Starting nanobody (VHH): QVQLVESGGGLVQAGGSLRLSCAASGFTVSSYDMRWYRQAPGKEREWVAAIWRTGGSRYYADSVKGRFTISRDNAKNTVYLQMNSLKPEDTAVYYCNVKIKQASGKWDDYWGQGTQVTVSA
Target, a DUF4276 family protein from Vibrio, possibly one domain of it: MIYILVEGSDDKRFVESVLKPILSKHYSNIKVWEYAKKKDLMIENFLKSITSMGADCLFLADADNNCAEKVKASYLSKFKYLKSDRLYVVLREIEAWYLSGIDENNTHIKLTKKIPDDTSNITKEMFASYFMRLTCTEAKIESLTDFNFALAAKRNSSFNNLISQY

Folding the sequences together gives this model.
Amino acid sequence: MIYILVEGSDDKRFVESVLKPILSKHYSNIKVWEYAKKKDLMIENFLKSITSMGADCLFLADADNNCAEKVKASYLSKFKYLKSDRLYVVLREIEAWYLSGIDENNTHIKLTKKIPDDTSNITKEMFASYFMRLTCTEAKIESLTDFNFALAAKRNSSFNNLISQY
Amino acid sequence: QVQLVESGGGLVQAGGSLRLSCAASGFTVSSYDMRWYRQAPGKEREWVAAIWRTGGSRYYADSVKGRFTISRDNAKNTVYLQMNSLKPEDTAVYYCNVKIKQASGKWDDYWGQGTQVTVSA
């Protein structure tokens, strides 16, 4: 059993569509838990419960405007039951991972411009600019329809870091 | 010969409920991501909801989240949109959609004829 802790609904959508199929080869039961609306004490108690059950954990955190090491250190200092090898930092926000898996040669999506070879600096504000006439939510959903793992791993080192474990 | 046929639309008072159906033929609904869109008079078609083939994850536009529920019945090869707490601004033609990648790599986009939903004040 594995619990995947994510910030919000956009992260949960990505995990359920992209990561869950990979993780299903290793775990019979996969639960995704959103932490953005939770108090720190509730998150810590949940992490403690996961440890007590002997379940696996995967914790995703956005880097935003910080380096991955500072974000990782901040979370580890805040949550006693969070282990370093269970915490993965997204560069820079989950939207960069959404964008990274679009294969321009095999997509139903009408793009306004070429997707960068390195997406590690793509913000959620920049994400929408790649899509012709789609809302941000719709663009995220459509980017997952035929997500290309190998291409995403090449474009985003934080995504590659996570999937290389499986 | 992919075909999508919507039904269940009609006239309803604000605060009421409707359930739309999308009967599919020529493909298996559980094998593809299915979508609902709507188009109000004089406006562009907008995405409303989606149901993912893998794990059955469900997604909603912000304007309908908490009020609408997408679901499917694999035995009937049918997708549903349960619409609760309807508002006049939900008045539109509702369309079912599937996007299918052919063996050639070309993407085909299939739409039903639509079903009219009218919400009176």

Everything said here about structure or binding was computed, not measured at the bench. Binder residues are numbered sequentially along the chain shown.

The nanobody was modelled against two stretches of the target. One is helical: R13, E16, S17, K20 and P21, with T137, E138, I141, E142 and L144 alongside. The other is made of loops: N106, T107 and H108, then R133, T145 and D146. The site therefore mixes a greasy patch around I141 and L144 with acidic residues (E16, E138, E142, D146) and basic ones (R13, K20).

In the starting design, CDR1 placed R35 in a salt bridge with E142 and an H-bond to T145. CDR2 laid W52 over I141, L144 and T145, with an H-bond to S17, while Y59 packed on R13 and I141. CDR3 contributed K101, salt-bridged to D146, and W107, which packed on T107, H108, T145 and D146 and H-bonded to the backbone of N106. Framework residue W47 covered T137, E138 and I141. This design was the first parent.

### Variant 1: D33->G, T54->F

This variant carried one mutation in CDR1 and one in CDR2. Under D33->G and T54->F, the predicted affinity of the binder moved downward. In the parent, D33 made slight contact with the target's T145, and T54 did the same with P21. Neither G33 nor F54 held a steady contact. Glycine has no side chain to reach with, which may account for the loss at 33; the larger F54 simply failed to settle on the target. The two effects could not be separated, and the parent stayed as it was.

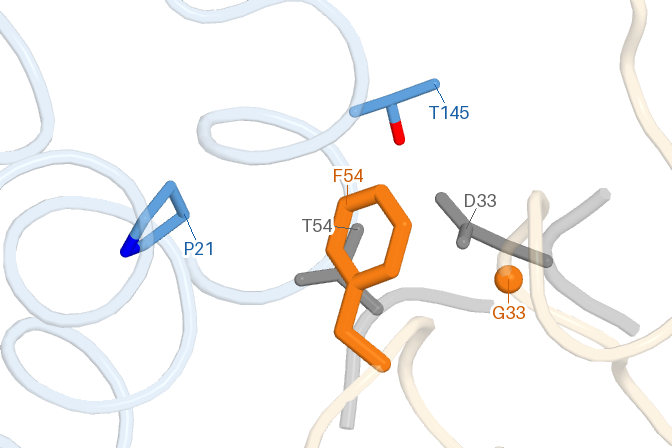
Close-up of D33->G and T54->F, with the old side chains in gray, the new ones in orange, and target residues P21 and T145 in blue. Throughout, dashed lines are the polar contacts of just the one model drawn; only those that persist from model to model count as bonds in the text.

### Variant 2: W52->F, Q102->R

Here a CDR2 tryptophan became phenylalanine and a CDR3 glutamine became arginine. The variant was predicted to associate with the target more readily than the parent. W52 had packed on I141, L144 and T145 and H-bonded to S17. F52 kept an aromatic ring on I141 and L144 and packed on S17, but gave up the H-bond and the contact with T145. Residue 102 had no steady contact before or after. The contacts alone did not explain the gain. Both mutations were carried forward into the new parent.

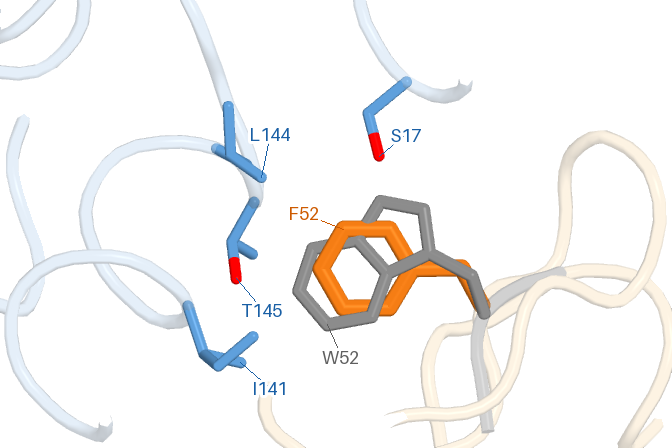
Close-up of W52->F, with target residues S17, I141, L144 and T145.

### Variant 3: S57->N, K101->R

The mutations fell in CDR2 and CDR3. The thing to know about S57->N with K101->R is that the pair was predicted to weaken the interaction with the target. N57 brushed E16 and S17, little more than S57 had done with E16. At 101 the positive charge stayed, but its partner changed: K101 had been salt-bridged to D146, whereas R101 H-bonded to and packed on N106. R53 picked up a salt bridge with D146, yet W107 lost its H-bond to the N106 backbone and its packing on T145, and F52 lost S17. The bulkier arginine probably disturbed its neighbors. The parent was kept.

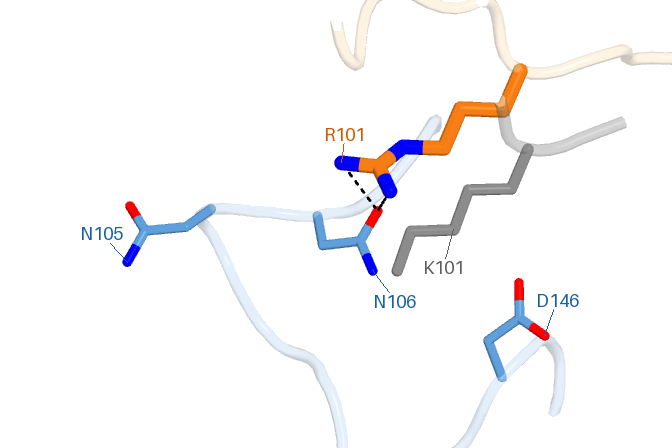
Close-up of K101->R, with target residues N105, N106 and D146.

### Variant 4: D33->G, R35->G

Both mutations were in CDR1. With D33->G and R35->G, the binder was expected to bind far less tightly. In the parent, D33 only grazed T145, while R35 held a salt bridge with E142 and an H-bond to T145. The model gave no reliable placement for the variant, so its new contacts could not be read. A likely reason for the drop is the removal of the positive charge facing E142, although D33->G came with it. The parent was kept.

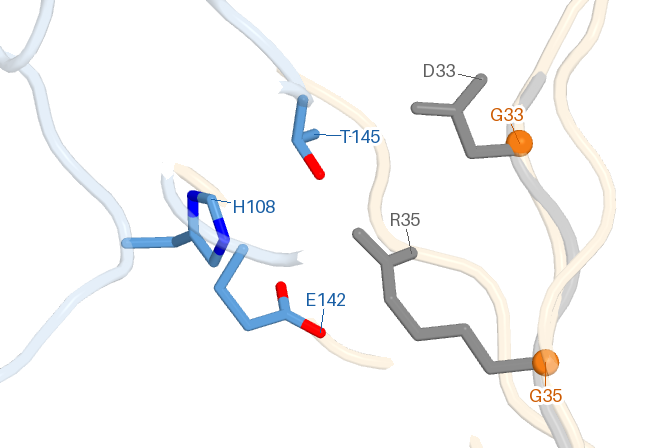
Close-up of D33->G and R35->G, the variant laid onto the earlier design's pose, with target residues H108, E142 and T145.

### Variant 5: R53->K, S57->L

Two CDR2 positions changed. Under R53->K and S57->L, the predicted affinity of the binder moved upward. Residue 53 had no steady contact with either side chain. S57 had only grazed E16; L57 packed on both E16 and S17, though F52 lost its own packing on S17. The larger, nonpolar leucine probably covered more of the helix than serine could. Both mutations entered the new parent.

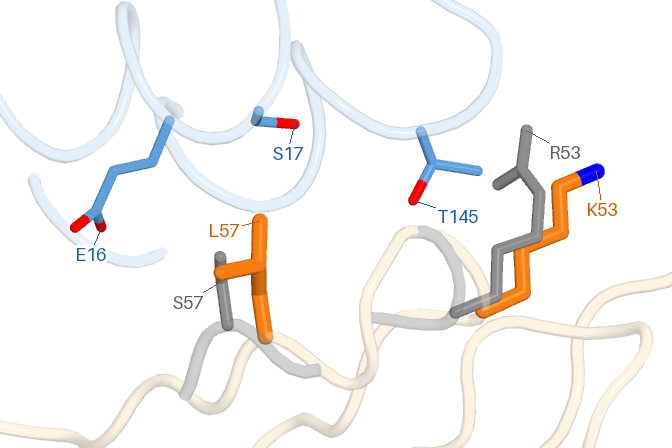
Close-up of R53->K and S57->L, with target residues E16, S17 and T145.

### Variant 6: F52->Y, G105->S

This variant added a hydroxyl to the CDR2 ring and a small polar side chain in CDR3. It was predicted to associate with the target less readily than the parent. Y52 still packed on I141 and L144 and gained an H-bond to the I141 backbone. S105 lightly touched N105 and N106, where G105 had touched only N106. Elsewhere, Y37 gained an H-bond to E138 and Y59 one to E16. On contacts alone this looked like an improvement, so they left the decline unexplained. The parent was kept.

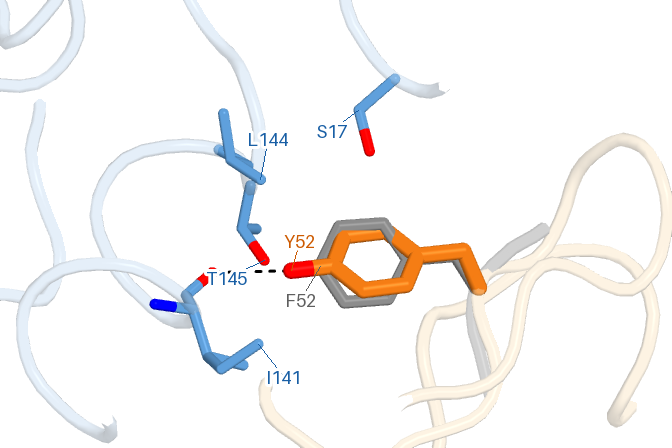
Close-up of F52->Y, with target residues S17, I141, L144 and T145.

### Variant 7: F52->I, L57->M

Two nonpolar CDR2 residues were exchanged for other nonpolar ones. The thing to know about F52->I with L57->M is that the pair was predicted to weaken the interaction with the target. F52 had packed on I141 and L144; I52 only grazed I141. M57 kept E16 but lost S17. A new H-bond from Y37 to E138 did not make up the difference. Isoleucine, smaller and without a ring, probably covered the greasy patch less well. The parent was kept.

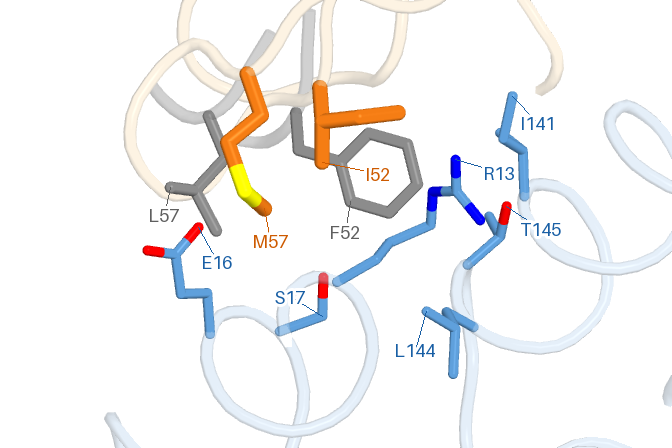
Close-up of F52->I and L57->M, with target residues R13, E16, S17, I141, L144 and T145.

### Variant 8: F52->L, Y59->R

Both mutations replaced CDR2 aromatics. With F52->L and Y59->R, the binder was expected to bind far less tightly. The parent's F52 lay on I141 and L144, and its Y59 on R13 and I141. The variant had no dependable modelled pose, so what replaced those contacts is unknown. R59 would have brought a positive charge toward the target's R13, a plausible source of repulsion, but the share of each mutation could not be told apart. The parent was kept.

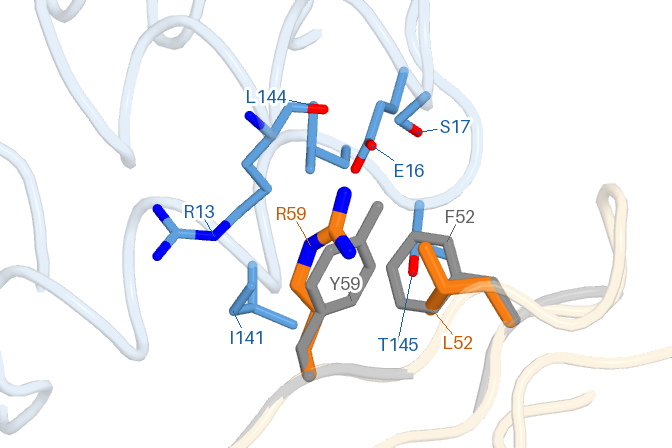
Close-up of F52->L and Y59->R, the variant laid onto the earlier design's pose, with target residues R13, E16, S17, I141, L144 and T145.

### Variant 9: T54->F, G55->E

Neighboring CDR2 residues changed together. Under T54->F and G55->E, the predicted affinity of the binder moved upward. T54 had merely grazed P21, and G55 had touched nothing steadily. F54 now packed on K20 and P21, and E55 formed a salt bridge with K20. Y59 gained an H-bond to S17, while L57 lost its packing there. The opposite charges of E55 and K20 offer a likely reason for the gain. F54 had found no steady contact in the first variant, so its surroundings evidently mattered. Both mutations entered the new parent.

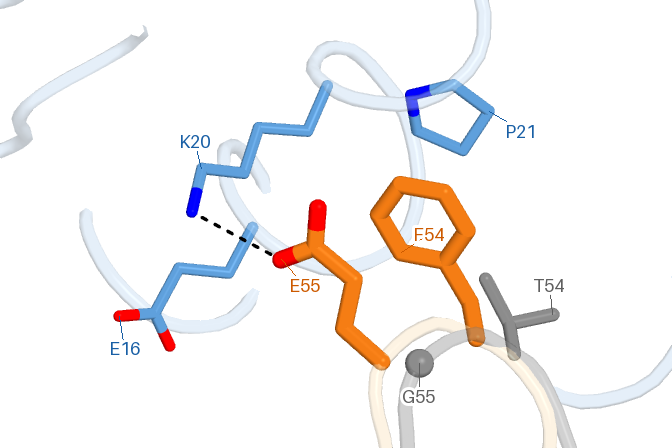
Close-up of T54->F and G55->E, with target residues E16, K20 and P21.

### Variant 10: D33->E, F54->A

One acid replaced another in CDR1, and alanine replaced the new CDR2 ring. The variant was predicted to associate with the target less readily than the parent. D33 had by now an H-bond to T145; the longer E33 only grazed that residue. F54 had packed on K20 and P21, and A54 reached neither steadily. Alanine is probably too small to cover that spot. The parent was kept.

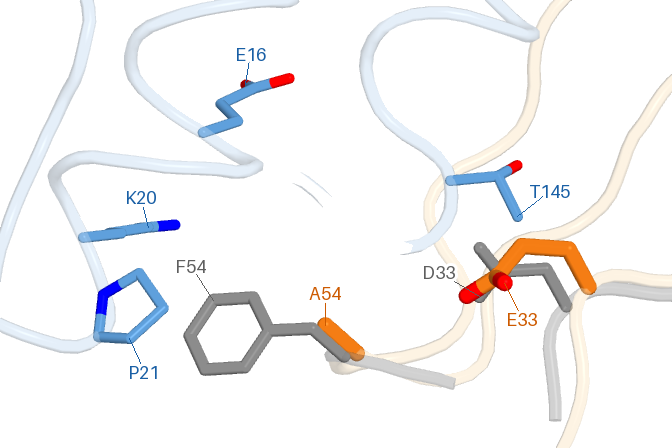
Close-up of D33->E and F54->A, with target residues E16, K20, P21 and T145.

### Variant 11: F52->Y, L57->V

Tyrosine returned at 52, this time with valine at 57. The thing to know about F52->Y with L57->V is that the pair was predicted to weaken the interaction with the target severely. Yet Y52 kept S17, I141 and L144 and added an H-bond to the I141 backbone, V57 still packed on E16, and Y59 gained an H-bond to the R13 backbone. Nothing in these contacts accounted for so large a fall. The parent was kept.

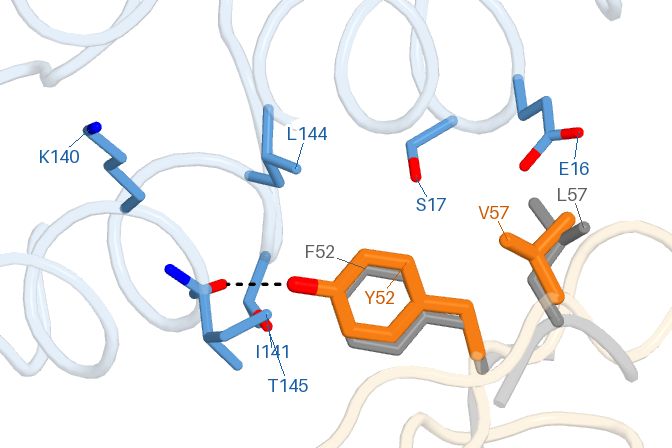
Close-up of F52->Y and L57->V, with target residues E16, S17, K140, I141, L144 and T145.

### Variant 12: D33->S, F54->Y

CDR1 lost an acid, and the ring at 54 gained a hydroxyl. With D33->S and F54->Y, the binder was expected to bind far less tightly. S33 grazed T145 instead of H-bonding to it. Y54 lost the steady packing on K20 and P21, and W107 lost T145. The added polar group may have suited the P21 surface poorly, but D33->S could have contributed just as well. The parent was kept.

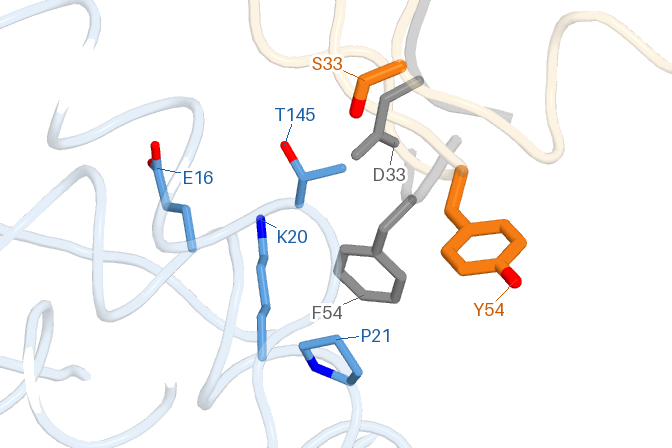
Close-up of D33->S and F54->Y, with target residues E16, K20, P21 and T145.

### Variant 13: A50->I, W107->L

A small CDR2 residue was enlarged and a CDR3 tryptophan reduced. Under A50->I and W107->L, the predicted affinity of the binder moved sharply downward. I50 packed on I141, which A50 had only grazed. L107 packed on N106, H108 and D146 but lost T107, T145 and the H-bond to the N106 backbone, which a leucine side chain cannot make. D33 also lost its H-bond to T145, and Y59 its H-bond to S17. The lost tryptophan is a likely contributor, though the enlarged residue 50 was not tested apart from it. The parent was kept.

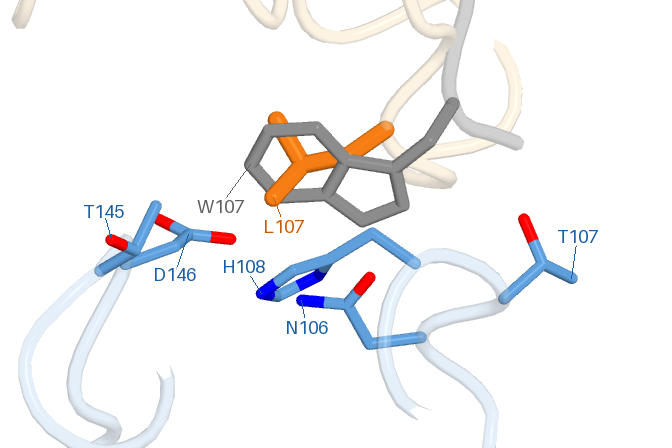
Close-up of W107->L, with target residues N106, T107, H108, T145 and D146.

### Variant 14: D33->E, F54->L

The longer acid at 33 appeared again, now with leucine at 54. The variant was predicted to associate with the target less readily than the parent. E33 once more only grazed T145. L54 packed on S17 and P21 but not on K20, and E55 lost its salt bridge with K20. Leucine's lack of a flat ring may have left K20 less well covered. The parent was kept.

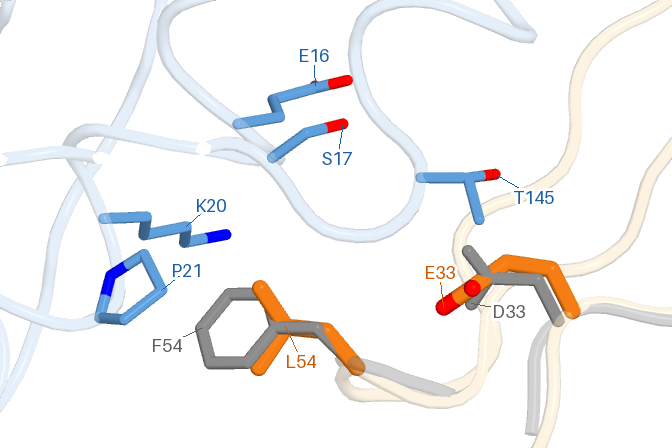
Close-up of D33->E and F54->L, with target residues E16, S17, K20, P21 and T145.

### Variant 15: R35->L, L57->G

A charged CDR1 residue became nonpolar, and a CDR2 leucine was cut back to glycine. The thing to know about R35->L with L57->G is that the pair was predicted to weaken the interaction with the target greatly. R35 had bridged to E142 and H-bonded to T145, and L57 had packed on E16. No trustworthy pose emerged for the variant. Leucine cannot pair with the charge on E142, which probably hurt, but the loss of L57 was mixed in. The parent was kept.

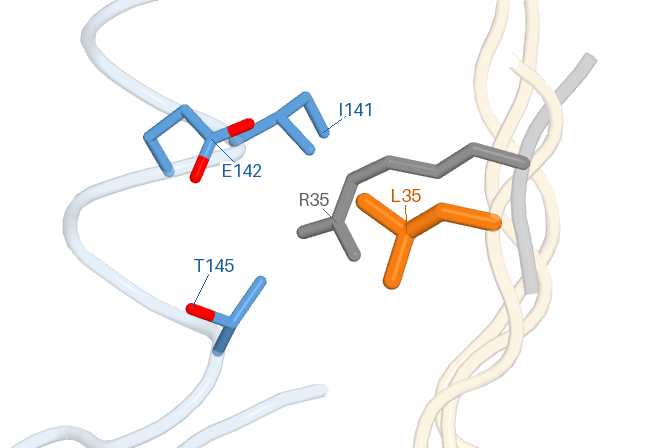
Close-up of R35->L, with target residues I141, E142 and T145.

### Variant 16: E55->A, G105->S

The CDR2 acid was removed, and serine was placed again at 105 in CDR3. With E55->A and G105->S, the binder was expected to bind less tightly. A55 had no steady contact, so the salt bridge with K20 was gone. S105 packed on N106, and K101 gained packing on N106 and D146. Those additions did not offset the decline, for which the lost charge pair is a likely reason. The parent was kept.

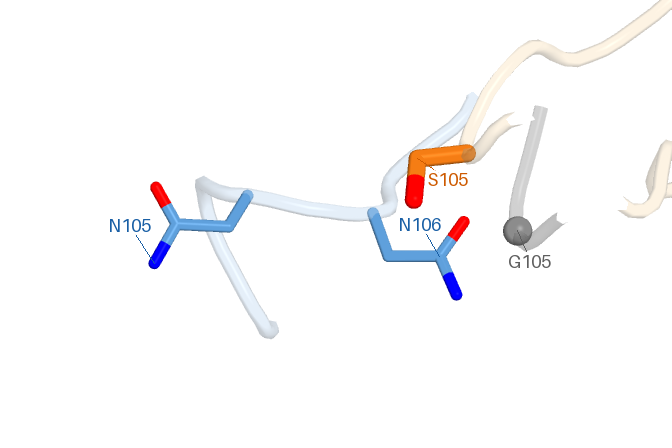
Close-up of G105->S, with target residues N105 and N106.

### The final design

The best design was the parent set by variant 9. It carried W52->F, R53->K, T54->F, G55->E, S57->L and Q102->R, and was predicted to bind far more tightly than the starting nanobody.

Final design: QVQLVESGGGLVQAGGSLRLSCAASGFTVSSYDMRWYRQAPGKEREWVAAIFKFEGLRYYADSVKGRFTISRDNAKNTVYLQMNSLKPEDTAVYYCNVKIKRASGKWDDYWGQGTQVTVSA

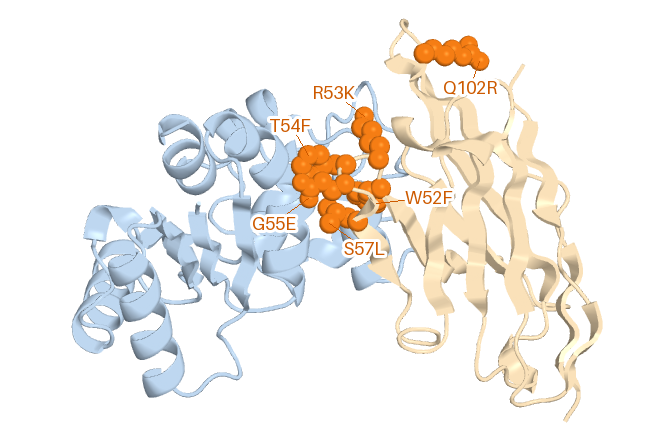
The whole final complex, with the target in pale blue, the binder in pale orange, and the side chains that differ from the start as orange spheres.

### What this target wants from a binder

The predictions favor a positive charge at 35 facing E142: both variants without R35 fell far, though each carried a second mutation. At 33 they favor aspartate, within H-bonding reach of T145; glycine, glutamate and serine all appeared in weaker variants, never alone.

On the helices, they favor phenylalanine at 52 over I141 and L144. Isoleucine, leucine and tyrosine there all came with losses, and the tyrosine result warns that an added H-bond need not help. Phenylalanine at 54 suits K20 and P21 better than alanine, leucine or tyrosine appeared to, and glutamate at 55 suits K20. Leucine is favored at 57 beside E16, and an aromatic at 59 near R13, where arginine is best avoided.

On the loops, they favor lysine at 101 for D146 and tryptophan at 107 across N106 to H108, T145 and D146. Serine at 105 was in two weaker variants and is a doubtful choice. W47 and K99 also make contact but were never varied, so their importance remains open. Because every variant paired two mutations, these preferences are best tested one position at a time.